User: A phenylalanine on one strand of the target, a CYTH domain-containing protein from Enterococcus, lies at a site that also takes in a helix and the N-terminus. How do substitutions in a helical minibinder fare there?

The target is: MKSVEIEFKTMITEKDFLRLQTYFQFQTSDFHLQENHYYDTEDAHLRKMHWGLRIRLLADHAELTLKTPLTEGLLETTDRLSLDEAHNYVKKQQLPTTGTVADYLIAHGLSPEDLRETACLKTSRAEGRILEGLLALDESWYGEHHDFELELEVVNAQNGAEAFQQLLKKLEIPYIPAQNKILRALSAN

The starting binder is: MLEEAKEYYKKRLEYIYELFKSGKMDEVFEEFDYLLEEIQDAVEELDEELENGEISEETYEEVFDFYDLMFDLLQQYMVMFLMAYKEEKEQ

In silico complex, binder last:
Amino acid sequence: MKSVEIEFKTMITEKDFLRLQTYFQFQTSDFHLQENHYYDTEDAHLRKMHWGLRIRLLADHAELTLKTPLTEGLLETTDRLSLDEAHNYVKKQQLPTTGTVADYLIAHGLSPEDLRETACLKTSRAEGRILEGLLALDESWYGEHHDFELELEVVNAQNGAEAFQQLLKKLEIPYIPAQNKILRALSAN
Amino acid sequence: MLEEAKEYYKKRLEYIYELFKSGKMDEVFEEFDYLLEEIQDAVEELDEELENGEISEETYEEVFDFYDLMFDLLQQYMVMFLMAYKEEKEQ
């Protein structure tokens, strides 16, 4: 099951990101990097079938994940990769030709060798609980772009929106609407 | 169904904008809160329809993605109207 979270976001400048990092006392070790590399055929065959394929790099390992509609018997298939393996695949913009994901692709007439990276999104995020809710500072890289966001997750939309506006005013942050990070990354390519 | 939903939210936003132009800010935020709650309820119902076998996973994902994007967009508009209102009052 999925849920929608009440969360308010604004784009911020690098200067404000660094200022807010200090203001909220986030240490470098509080920032966690998530790196996603998305794959599809040249003609977007997976996207047409509503399949999602990615390598996600984590702190100490990586995951190759294929997400498929339930009508094909699988919702999500994951192969664990070492960081060294994942870095090598990402560098070459290739996928493993063996494993559970590869077996599933081959069983459905798709060669892992025909899949190429179509987008990359890196996000470094620090989170902290404040009186107003759960605050996050994000630094993201995708294509030639490098940007920063401030996010506030709240329980109540009306009170949360007011709290967010007051927070931005207190911090002297202008409100700049933020498009979804993944959509921005896909649009950059 | 998604085309009807898009038209529904467009009309609801147009109504909210008229309330905003009339200075009825309490009603503006009440309407946004209502819309966000409606989407949360719709997602809960969508989850039940999937569990009961009433819709396919493909349909579920497509409809959920629509609601997720709409939820995000409405939250952006809510903040935009709030900022505009607060700026006006400070003048």

Model: The structures are all modelled, and each effect on binding is a computed judgment of the predicted interface, not a measurement. Each design is compared with its parent, the best design up to that point.

User: What does D47N do in the binder's second helix?

Model: It is expected to help. D47 rests against the target's M1, and N47 adds a hydrogen bond to the backbone of target K2. Unlike aspartate, asparagine can donate such a bond, which may explain the gain despite a lost salt bridge between binder E61 and target K67. N47 carries forward.

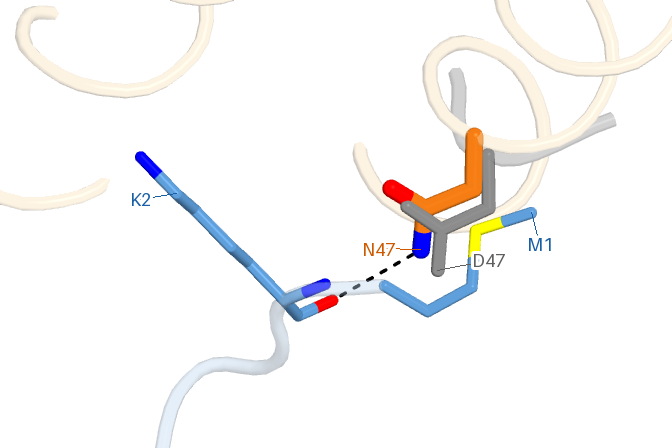
D47N beside target M1 and K2, with the old side chain gray, the new one orange and target residues blue. Throughout, dashed lines are the polar contacts of just the one model drawn; the description keeps to bonds found in a majority of the models.

User: And L36M, E61D and V79M together?

Model: This design is predicted to bind more tightly. L36 only grazes target A157, whereas M36 settles against it and I6. In the third helix, D61 keeps the salt bridge to target K2, and M79 adds A161 to valine's contacts with target F8, F164 and Y175. Flexible methionines plausibly fill these hydrophobic surfaces better, though no substitution can be credited alone. All three enter the parent.

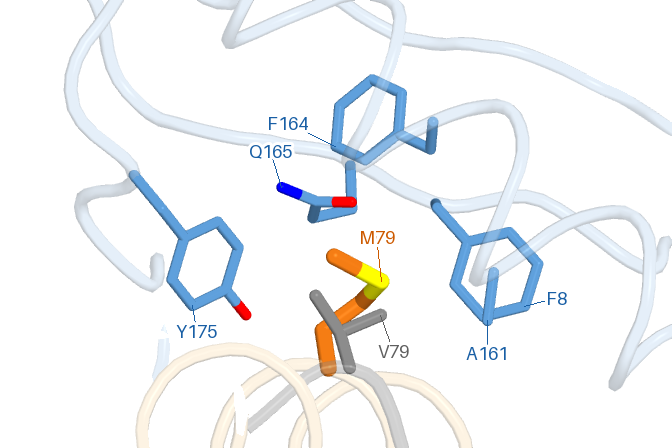
V79M with target F8, A161, F164, Q165 and Y175.

User: What about F29M?

Model: It ranks better and is kept. Both side chains lie against Q158 on the target's helix, and binder Q75 loses a hydrogen bond to the target's E5 backbone, so the contacts do not explain the gain.

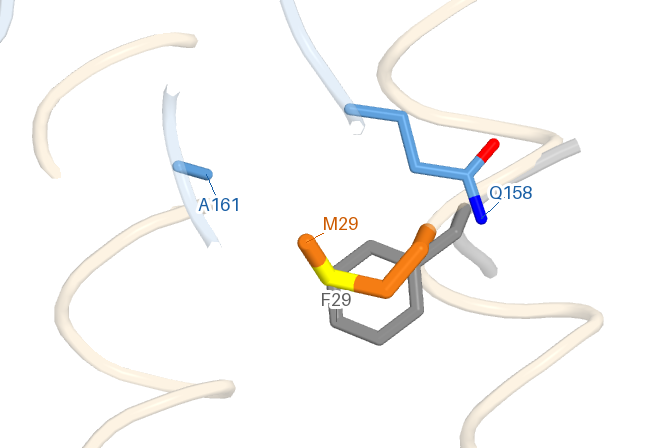
F29M near target Q158 and A161.

User: How does M78A fare?

Model: It is expected to hurt, so M78 stays. Methionine spans target F8, A157, Q158 and A161, while alanine only brushes A161. Binder M29, M36 and M80 also lose contacts, suggesting that M78 both fills the space between strand and helix and supports the surrounding interface.

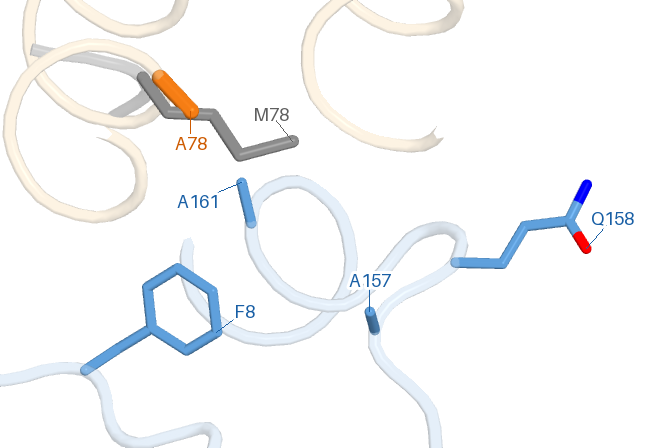
M78A with target F8, A157, Q158 and A161.

User: What happens with E58Y?

Model: Predicted binding is about the same. E58, early in the third helix, touches target P69, and the tyrosine also reaches G73. The extra contact with this loop brings no apparent benefit, and the parent stands.

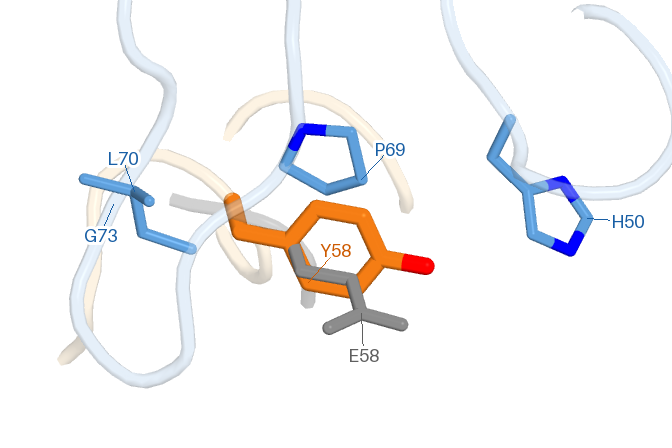
E58Y near target H50, P69, L70 and G73.

User: And E58A, T59E and M80E?

Model: The design ranks level with the parent and is not kept. Position 58 trades target P69 for G73, and position 59 has no lasting target contact either way. M80 leans on target P177, while E80 only skims it and Y175. Tolerance of a charge suggests that position 80 is peripheral.

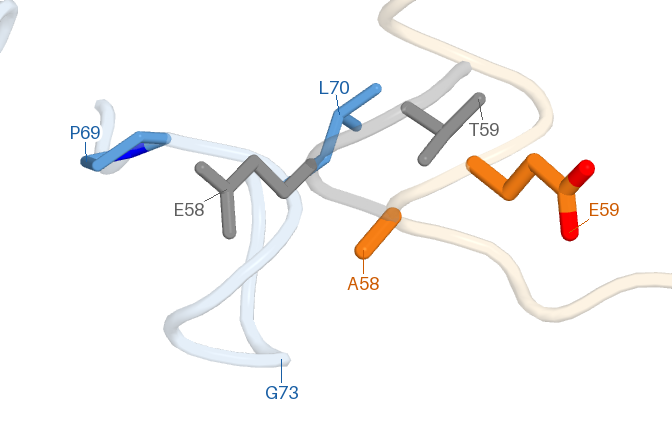
E58A and T59E near target P69, L70 and G73.

User: What about E58A, T59E and F71L?

Model: No real change is predicted, so the parent remains. F71 lies along target V4, E5 and I6, but the smaller leucine holds only V4. A58 touches target L75, and E59 stays clear. Elsewhere, binder D33 hydrogen-bonds to target N156 and binder V43 meets V4, possibly offsetting the lost ring.

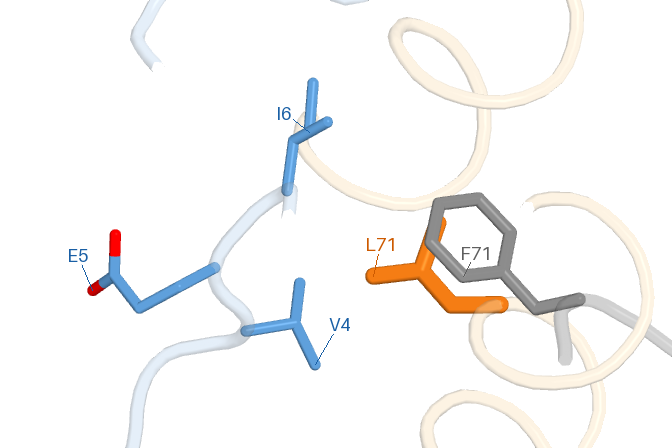
F71L beside target V4, E5 and I6.

User: And T59E by itself?

Model: It is expected to be neutral and is left out. Neither threonine nor glutamate consistently reaches the target, so the added charge has no obvious partner there.

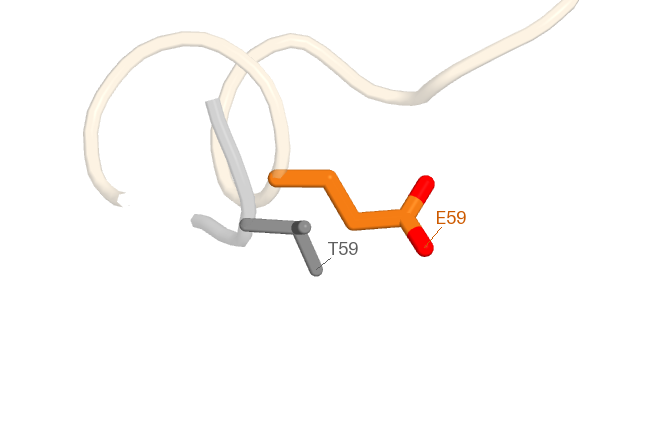
T59E, with no target residue close enough to draw.

User: What does D72N do?

Model: The ranking holds about steady. D72, midway along the third helix, forms a salt bridge with target K9, while neutral asparagine keeps no regular contact. That bridge seems to contribute little here. The parent retains D72.

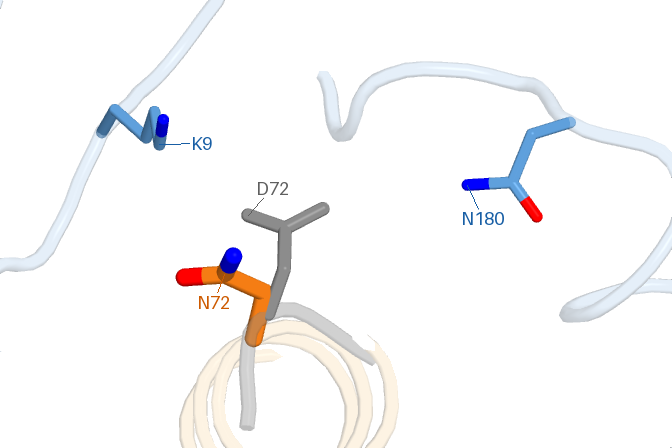
D72N near target K9 and N180.

User: How about E7K, E58A and D72E?

Model: Together they are expected neither to help nor to hurt, and they are set aside. Binder position 7, in the first helix, stays off the target with either charge. A58 gives up target P69 without a replacement, and E72 preserves the bridge to K9.

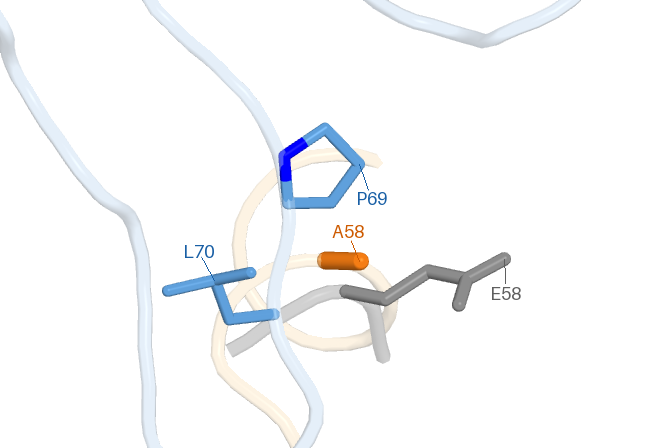
E58A near target P69 and L70.

User: And L69A?

Model: It ranks about the same, leaving the parent unchanged. Binder L69 has only a glancing contact with target L183, so alanine probably gives up little by losing it.

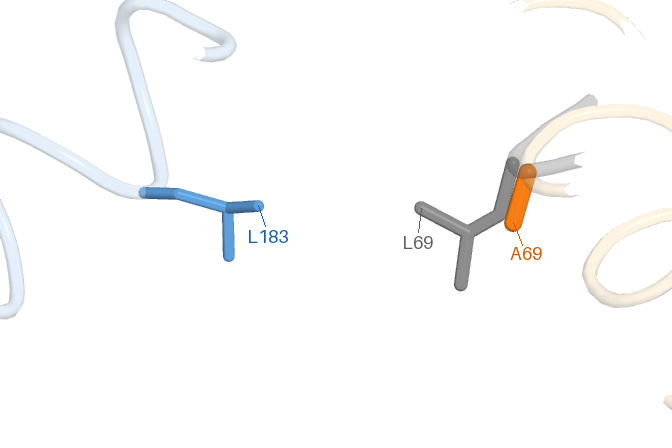
L69A near target L183.

User: What does D72E do alone?

Model: Binding is predicted to be much as before. Glutamate is longer than aspartate but makes the same salt bridge to target K9. The design is not adopted.

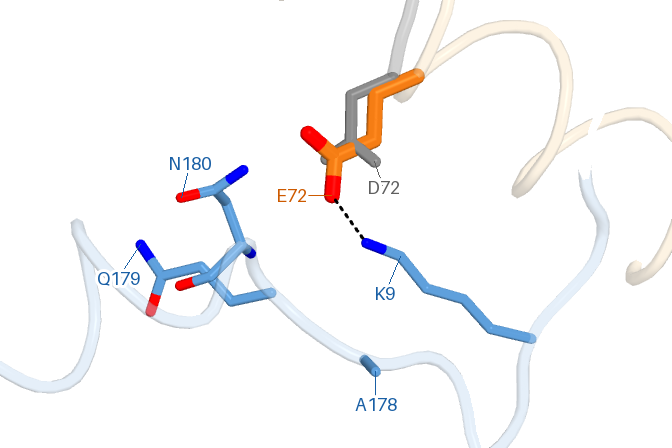
D72E with target K9, A178, Q179 and N180.

User: What about E58A, D72E and Q75A?

Model: This combination is predicted to bind more tightly and becomes the parent. Q75 hydrogen-bonds to the backbone of target E7, whereas A75 sits against target F8. E72 keeps K9 and adds a hydrogen bond to target N180. A58 moves from target P69 to G73 and makes a backbone-to-backbone hydrogen bond with L74, while binder E62 bonds to the G73 backbone. These gains come despite binder D61 nearing the like-charged target E76.

The small alanine at 75 may let the helix seat differently. E58A and D72E were neutral alongside E7K, which points toward Q75A, but no design isolates it.

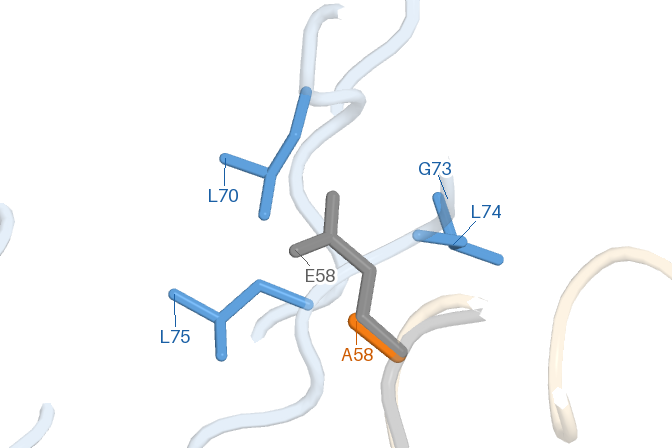
E58A near target L70, G73, L74 and L75, with the old binder laid onto the new pose.

User: How does M79Q fare?

Model: It ranks far worse, so M79 stays. Methionine nestles among target F8, A161, F164, Q165 and Y175. With glutamine, the complex cannot be modelled reliably, so its contacts are unknown. Valine and methionine both fit this largely hydrophobic pocket, and the likely problem is burying a polar amide.

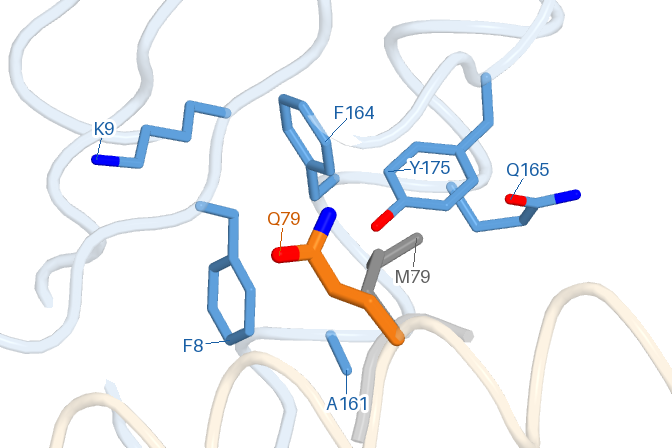
M79Q with target F8, K9, A161, F164, Q165 and Y175.

User: And Q40I?

Model: It is expected to make little difference and is not kept. Q40, in the second helix, lightly touches target V4 and I6. Isoleucine presses on I6, but binder M36 loses that contact, so one hydrophobic contact may simply replace another.

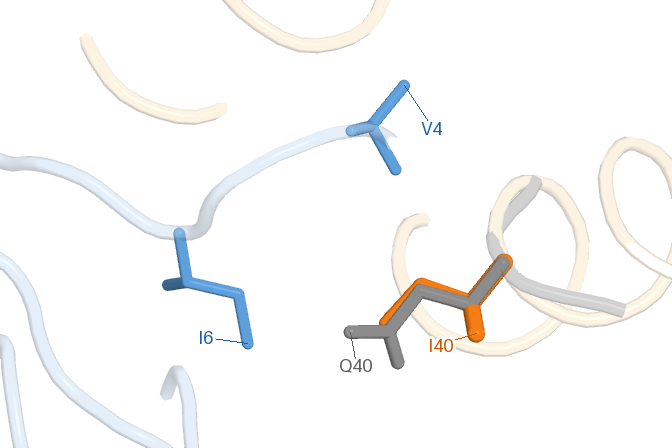
Q40I beside target V4 and I6.

User: Which design is best overall, and what does this target want?

Model: The best carries F29M, L36M, D47N, E58A, E61D, D72E, Q75A and V79M. It ranks far better than the start, and its interface is confidently predicted.

Its sequence is: MLEEAKEYYKKRLEYIYELFKSGKMDEVMEEFDYLMEEIQDAVEELNEELENGEISEATYDEVFDFYDLMFELLAQYMMMFLMAYKEEKEQ

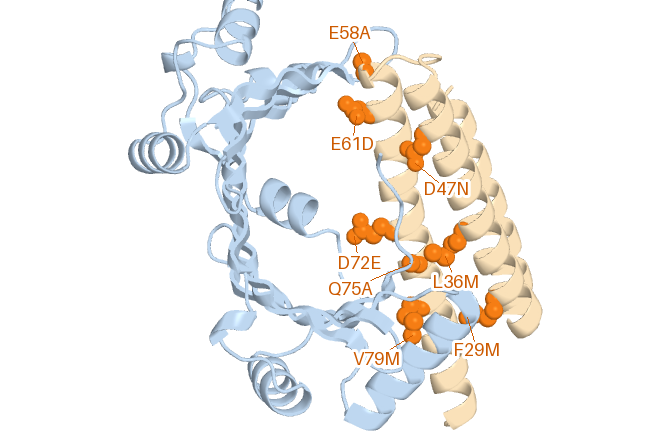
The final complex, with the target pale blue, the binder pale orange and side chains that differ from the start as orange spheres.

The predictions favor a hydrophobic core around target F8 and the neighboring helix, filled by binder M78 and M79. They also favor methionine over phenylalanine at binder 29, beside target Q158, and asparagine at 47, bonding to the target's K2 backbone. Methionine at 36, aspartate at 61, glutamate at 72 and alanines at 58 and 75 have support only in combination.

Binder F64 and F71 cover the target's N-terminal stretch, though leucine at 71 is tolerated in one combination. Binder positions 59, 69 and 80 appear permissive, and extra contacts from Y58 or I40 bring no predicted gain. The changes to avoid are trimming 78 to alanine and, above all, putting a polar side chain such as glutamine at 79.